# Side-chain chemistry of a minibinder for a STAS domain

The site on this STAS domain-containing protein from Lentisphaerota poses a mixed chemical problem. Nonpolar side chains lie alongside serines, threonines, charged groups and exposed backbone, so a binder has to cover greasy surface without stranding the polar groups nearby.

Target sequence: MPRVFFMVKYEEVEGRLICYFEGRMDTANSTKLEDEVFDHVLRKRIPTVFDLKEVNFVSSAFFRICIKAARATKEMKLTIINAAPFVKDGFKITGLDKIMDIQ

Starting binder, 84 residues: FNEEFLEEFITLDKKSTASLISIAERAKKKIKEKEAIAGGNKKLLQEIAQLKLLAGFAKPEIRERLEQAGKSEEAIQAVLNPLN

This is the structural model for those sequences.
Amino acid sequence: MPRVFFMVKYEEVEGRLICYFEGRMDTANSTKLEDEVFDHVLRKRIPTVFDLKEVNFVSSAFFRICIKAARATKEMKLTIINAAPFVKDGFKITGLDKIMDIQ
Amino acid sequence: FNEEFLEEFITLDKKSTASLISIAERAKKKIKEKEAIAGGNKKLLQEIAQLKLLAGFAKPEIRERLEQAGKSEEAIQAVLNPLN
Repeated sequence: MPRVFFMVKYEEVEGRLICYFEGRMDTANSTKLEDEVFDHVLRKRIPTVFDLKEVNFVSSAFFRICIKAARATKEMKLTIINAAPFVKDGFKITGLDKIMDIQ
Repeated sequence: FNEEFLEEFITLDKKSTASLISIAERAKKKIKEKEAIAGGNKKLLQEIAQLKLLAGFAKPEIRERLEQAGKSEEAIQAVLNPLN
């Protein structure tokens, strides 16, 4: 029986921090990742990208991760890429598309 | 940018099961009331969209809590179905 898989991988590419999220970003998984992601973003203080290509489920706790990261990047900006249409809609309905770049 | 909605939305995981159910129940009632008078009113339509998002994220939290408590699928549906 497969265990629930989730993770974040970090790369620094051309002066940008890229965080690759993978798996279900439900409440349990998002809560486990929250401090780790925030610490990586805050430590680097460079333009940051969240790649959601491999994310197939999100919780409100995942949106909290995004808000904390956007605040930590300040003027360096947070960009969200490869989000599924449902997830993009969540960013728009919450108004979070006004404090981060949703591509 | 509705700060009250956003704060409630991003703290759903910190609410009790009873509070999550209450949130979803109130959202359903408010959606019904606002849909009855919305027409093409963009402000009301946005409020409806936000309430639907709030309820839509609260229900999976409720389900997870009930599953962790060992409830049967029938018991879970008895709680969730009235919230739809």

All structures and binding effects described here come from computation, not from measurement. Each step is made on the best design so far and compared with it, and its substitutions carry forward only where stated.

Step 1. A49K replaces an alanine in binder helix 3 that rests against target I93. Applied to this binder, it is predicted to be about neutral for binding. The lysine also lies against I93, probably using the hydrocarbon part of its side chain while the charged tip stays in water.

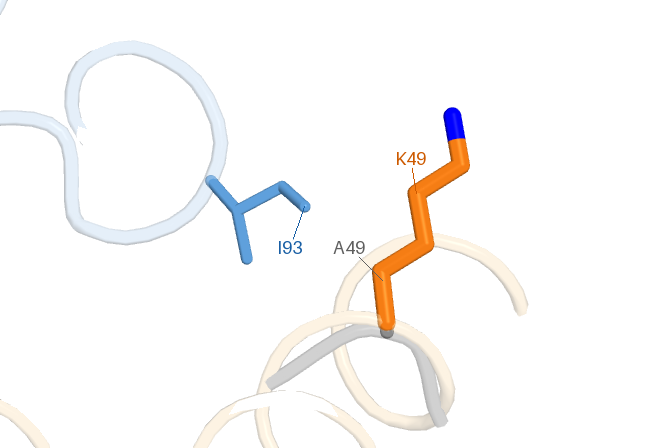
Binder substitution A49K, with the old side chain in gray, the new one in orange and target I93 in blue. Here and below, any dashes link polar atoms that lie close in one sampled model; a bond that most other predictions lack is treated as absent in the text.

Step 2. D13E, A49G and E64K are made together. Binder D13, in helix 1, touches target T27 and forms a salt bridge with target R64. In helix 3, A49 meets target I93 and E64 has no steady partner. Predicted affinity is severely compromised. E13 keeps both contacts, G49 only grazes I93, and K64 remains unengaged. The longer acid may fit poorly, or glycine may loosen the helix, but the effects cannot be separated.

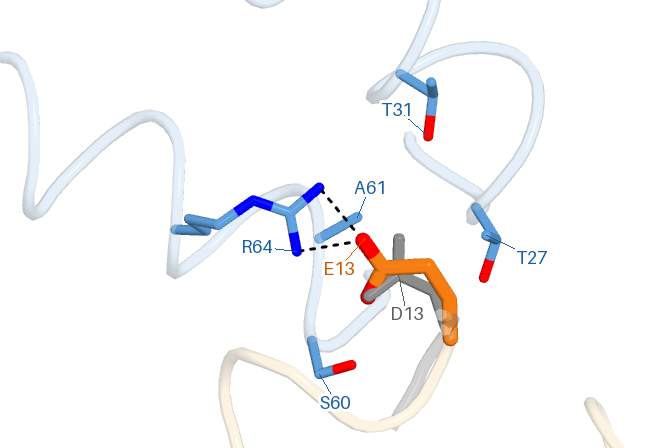
D13E with target T27, T31, S60, A61 and R64.

Step 3. L45K puts a charge at a helix 3 position that has no lasting contact with the target. As a result, modelled affinity is neither clearly gained nor lost. The lysine makes no steady contact either, which probably explains the tolerance.

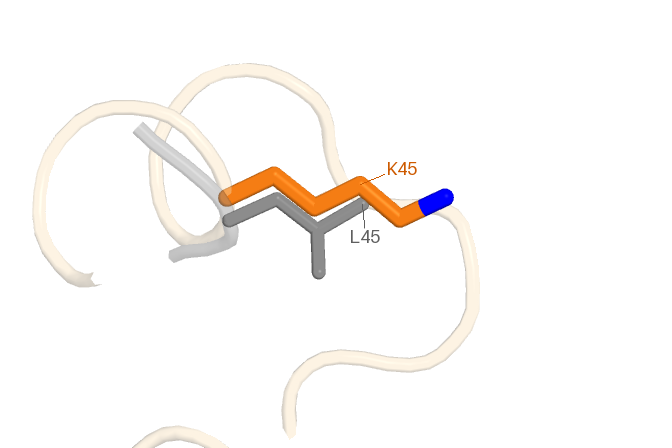
L45K, with no target residue near enough to be drawn.

Step 4. I10L alters a helix 1 residue that lies against target I67 and hydrogen-bonds through its backbone to target R64. The variant is predicted to be roughly at parity. Leucine keeps both interactions and also nestles against target F63 and R64, while binder L6 loses touch with I67. Packing seems to be redistributed with little net benefit.

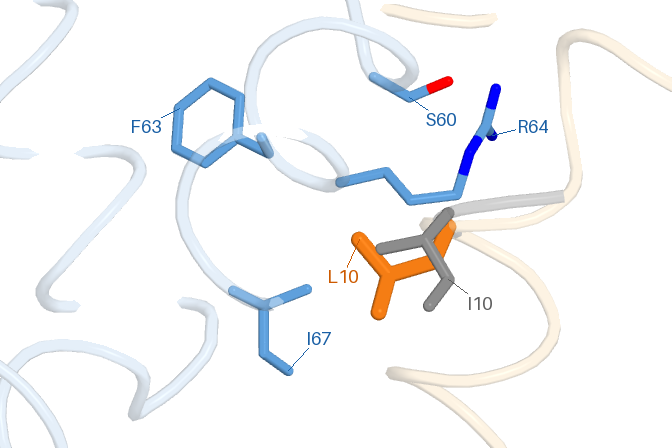
I10L with target S60, F63, R64 and I67.

Step 5. L53I changes the helix 3 leucine that covers target G90 and I93. The variant's computed affinity decreases sharply. Isoleucine reaches only I93, and binder A49 loses its own contact with that residue. Glycine leaves a hollow in a helix surface, and leucine, which branches farther from the backbone, probably fills it better.

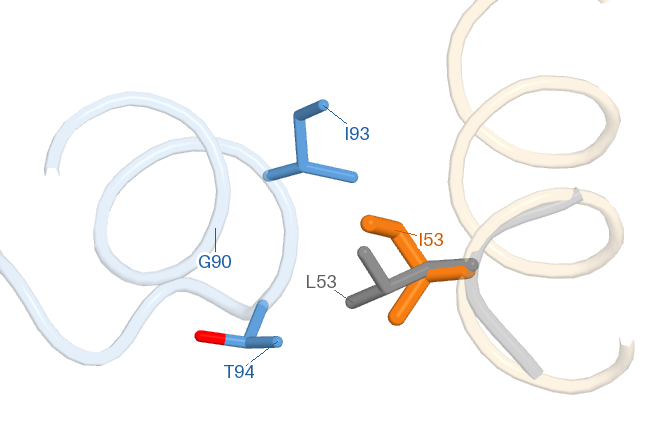
L53I with target G90, I93 and T94.

Step 6. Q50R, F57H and R65Q all fall in helix 3. Binder Q50 touches target I93 and hydrogen-bonds to its backbone, binder F57 lies across target V58, S59, S60 and F63, and R65 has no steady partner. The combination is predicted to be beneficial and becomes the best design so far. R50 stays against I93, H57 covers just V58 and S59, and Q65 remains free. Elsewhere, binder L6 reaches target T94, and binder E64 meets target D26 and bonds to the backbone of target T27. The binder may be better seated, although this step alone credits no single substitution.

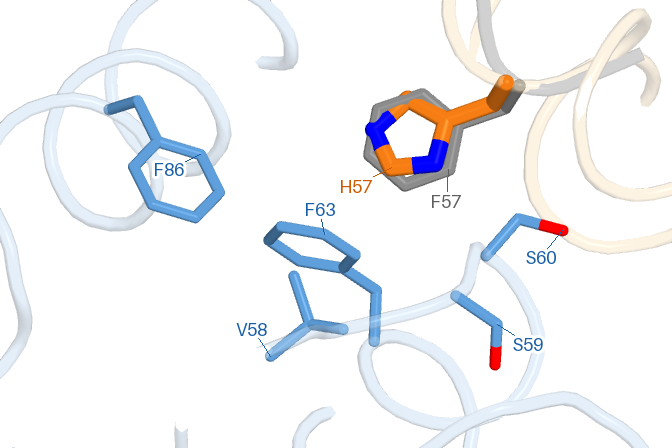
F57H with target V58, S59, S60, F63 and F86.

Step 7. E64K reverses the charge of a binder glutamate that now lies against target D26 and T27 and hydrogen-bonds to the backbone of target T27 and A28. Predicted affinity is compromised, even though a like-charge pairing with D26 is removed. Lysine makes neither bond and only brushes T27. Its withdrawal from that surface may outweigh the contacts gained by binder F1, R50 and H57.

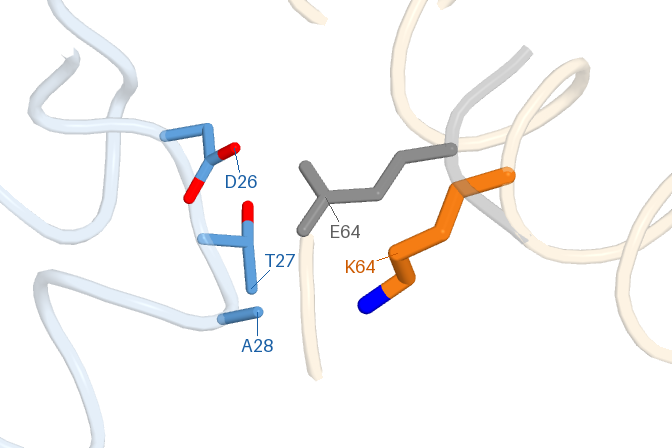
E64K with target D26, T27 and A28.

Step 8. D13H, K14E and E64M change three charged binder residues. D13 touches target T27 and pairs with target R64, K14 sits near that same positive charge, and E64 contacts target D26 through A28. As a result, much of the predicted affinity is lost. H13 touches target T27, A61 and R64 and makes several hydrogen bonds, E14 forms a salt bridge with R64, and M64 retains only T27. Binder I10 loses its backbone bond to R64. The new contacts may be a poor replacement for the aspartate's ion pair, but any of the substitutions could contribute.

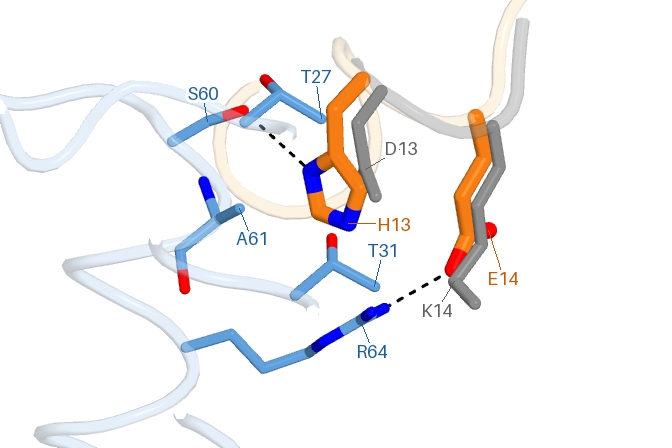
D13H and K14E with target T27, S60, A61 and R64.

Step 9. E64R again replaces the binder glutamate beside target D26, T27 and A28. The prediction is near parity. The arginine leans on T27 without the backbone bonds, binder E3 gains a salt bridge to target R71, and contacts shift around binder H57 and E61. Neither positive charge nor the missing bonds therefore seems sufficient to explain step 7. Arginine may compensate by staying against T27.

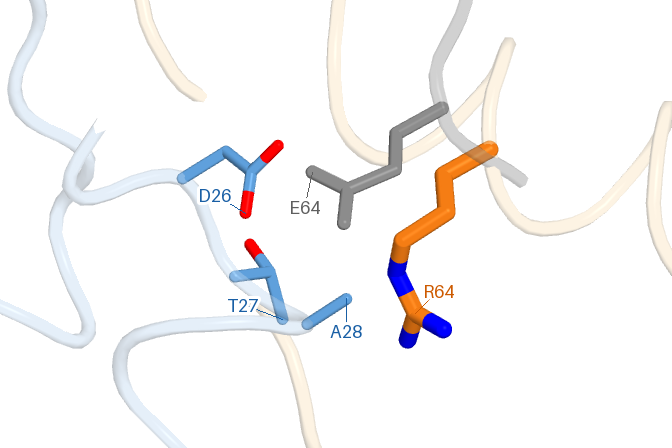
E64R with target D26, T27 and A28.

Step 10. E61L replaces a helix 3 glutamate that both touches target T27 and hydrogen-bonds to it. The variant's expected affinity decreases. Leucine preserves the packing but cannot make the bond, which suggests that this threonine is better served by a polar partner. Binder L6 and H57 also lose some packing, despite new hydrogen bonds from R50 and H57.

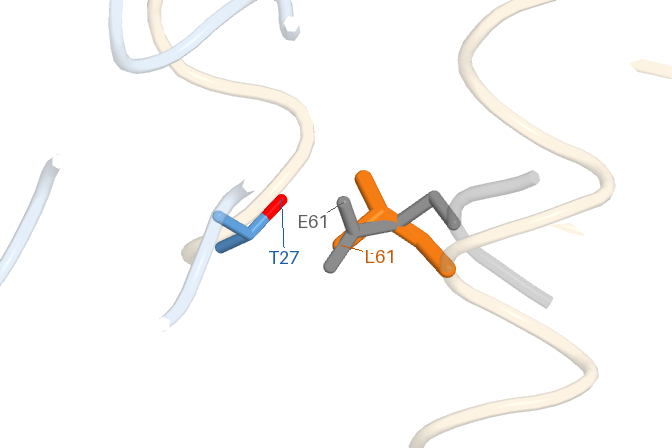
E61L with target T27.

Step 11. L53E, H57F and Q68V are combined in helix 3. L53 covers target G90 and I93, H57 meets target V58 and S59, and Q68 skims target A28. Applied together, they are predicted to be highly detrimental to binding. E53 loses G90, the restored phenylalanine regains target F63, and V68 has no steady contact. Given step 5, the likeliest cause is the loss of leucine, here compounded by placing a carboxylate against nonpolar surface.

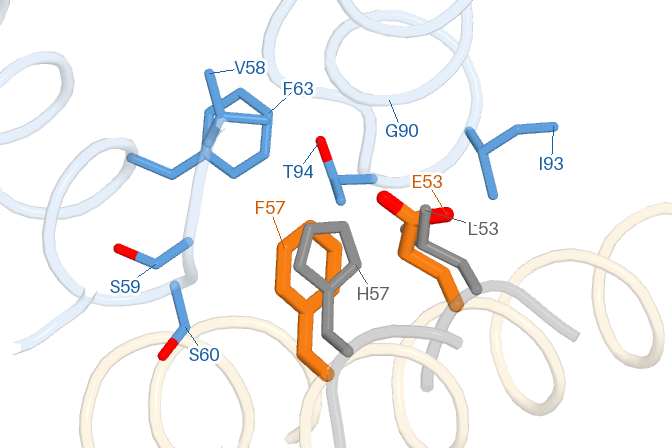
H57F and L53E with target V58, S59, F63, G90 and I93.

Step 12. D13S shortens and neutralizes the binder aspartate that touches target T27 and pairs with target R64. Computed affinity is badly compromised, and the variant cannot be placed reliably on the target. There are no new contacts to interpret, but this lone substitution shows that the prediction depends on D13, probably through its salt bridge.

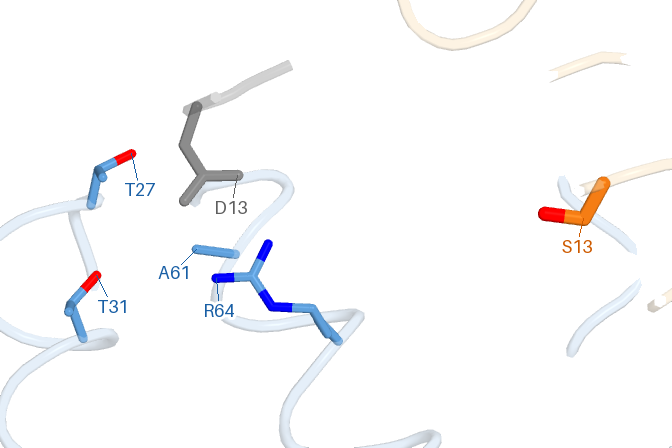
D13S laid onto the earlier design's pose, with target T27, T31, A61 and R64.

Step 13. L12S, K14Y and R50L span both contacting helices. Binder L12 grazes target S60, K14 lies near target R64, and R50 rests on target I93. As a result of these changes, a great deal of predicted affinity is lost. No dependable binding arrangement emerges, so contacts cannot show which substitution is responsible.

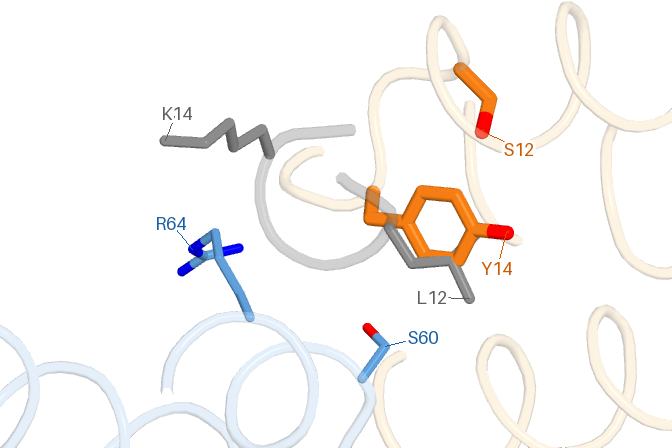
K14Y and L12S laid onto the earlier design's pose, with target S60 and R64.

Step 14. F1M, A49K and A75E are made together. Binder F1, in the terminal loop, lies on target G95, A49 touches target I93, and A75 in helix 4 has no steady partner. The variant shows a large predicted loss. None of the new side chains holds a contact, and binder H57 leaves target V58. Since A49K alone is tolerated in the starting design, suspicion falls on removal of the aromatic ring, though that change is not isolated.

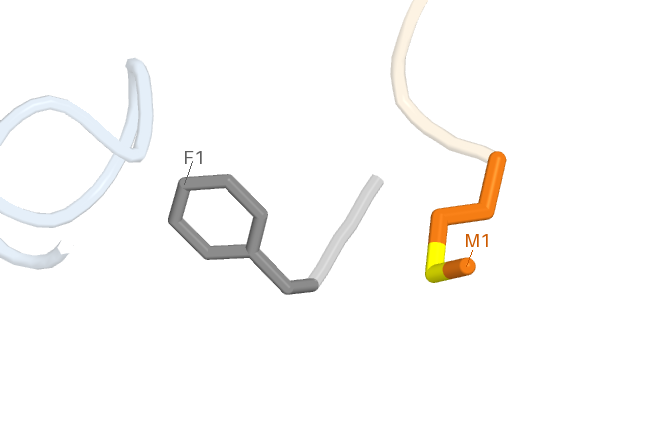
F1M, with the old binder laid onto the new pose and no target residue near enough to be drawn.

Step 15. D13R, A49V and R50I replace the binder's acidic partner for target R64 and two residues that rest on target I93. The variant's modelled affinity falls steeply, and its position on the target is uncertain. Repulsion between the new arginine and target R64 is a plausible cause, and the two beta-branched residues may also suit helix 3 poorly.

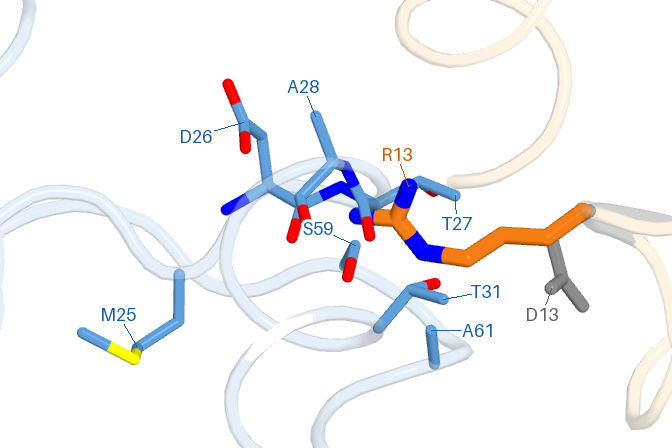
D13R laid onto the earlier design's pose, with target residues including D26, T27, S59 and A61.

Step 16. R50Q returns the binder arginine lying against target I93 to its original glutamine. In this binder, the reversal is predicted to be strongly detrimental. Glutamine bonds to the backbone of target T94 and the binder shifts. Binder E3 and E7 gain salt bridges to target R71, but F5 and L6 leave T94, and L6 also leaves target L96. Arginine thus appears to help maintain the seating, at least with H57 and Q65 present.

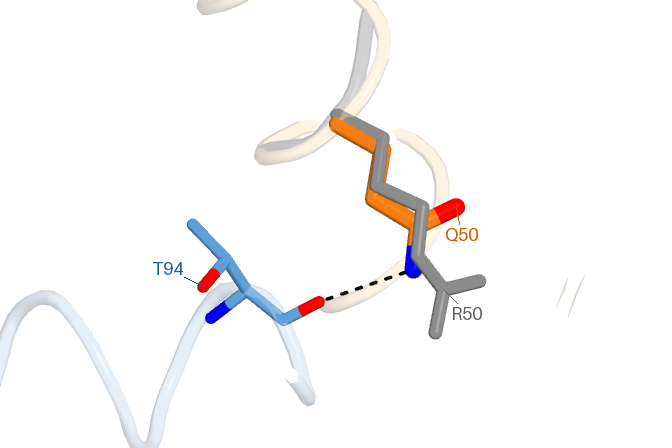
R50Q with target T94, the old binder laid onto the new pose.

Step 17. P60L replaces a proline in binder helix 3 that touches F57 in a target loop. Predicted affinity is improved, and the variant becomes the best design so far. Leucine meets the same ring, while binder H57 loses target V58. No new partner explains the gain, but leucine may cover the ring more fully or allow a more regular helix by restoring a backbone NH.

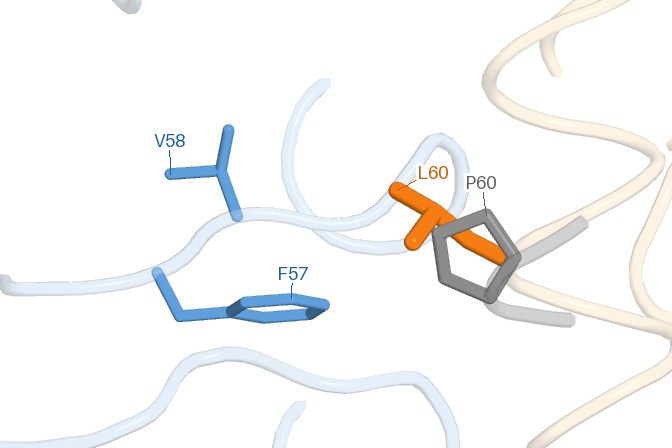
P60L with target F57 and V58.

Step 18. F9I changes the helix 1 phenylalanine that lies among target S60, F63 and T94. The variant gives a large predicted loss of affinity. Only the hydrogen bond from its backbone to S60 survives, and binder F1 loses target L96. Isoleucine is probably too short to span the space the ring fills, and a new contact between binder H57 and target F63 does not make up for it.

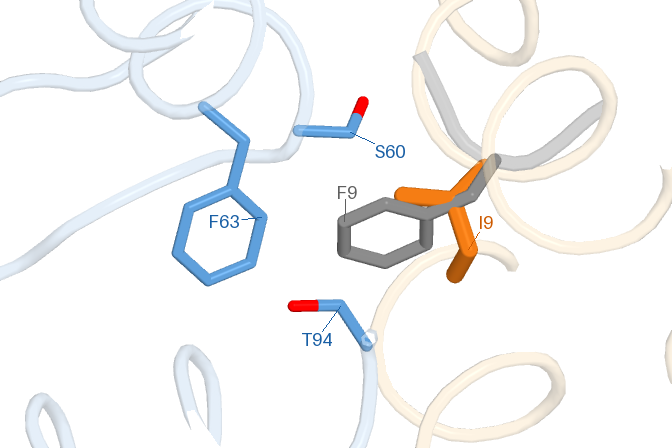
F9I with target S60, F63 and T94.

The best design overall comes from step 17 and carries Q50R, F57H, P60L and R65Q. It is predicted to bind far better than the starting design, and its interface is modelled with confidence.

Final sequence: FNEEFLEEFITLDKKSTASLISIAERAKKKIKEKEAIAGGNKKLLQEIARLKLLAGHAKLEIREQLEQAGKSEEAIQAVLNPLN

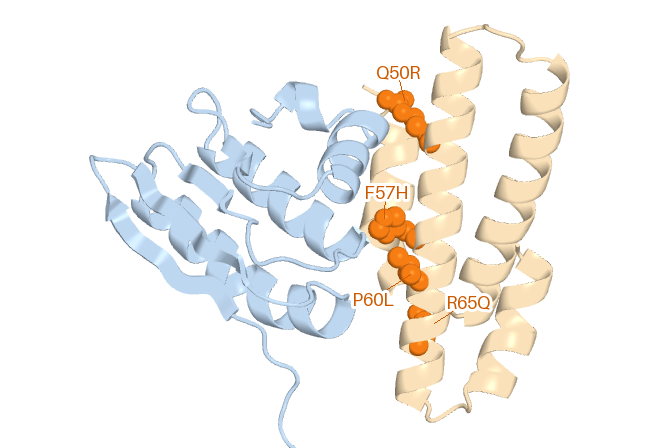
The final complex, with the target in pale blue, the binder in pale orange and the side chains that differ from the start as orange spheres.

Against this target, the predictions favor well-fitted nonpolar side chains on binder helices 1 and 3. These are a phenylalanine at position 9 for target S60, F63 and T94, a leucine at 53 over target G90 and I93, and leucine rather than proline at 60 against target F57. They also favor aspartate at 13 opposite target R64, arginine at 50 beside target I93, and a hydrogen-bonding glutamate at 61 for target T27. Support for binder F1 and H57 is weaker, since those positions change only alongside others.

There is some freedom at binder positions 10, 45 and 49, and position 64 accepts glutamate or arginine better than lysine. The predictions argue against isoleucine at 9 or 53, against removing the acid at 13 or 61, and against giving up nonpolar packing around target T94 and L96 in exchange for additional salt bridges.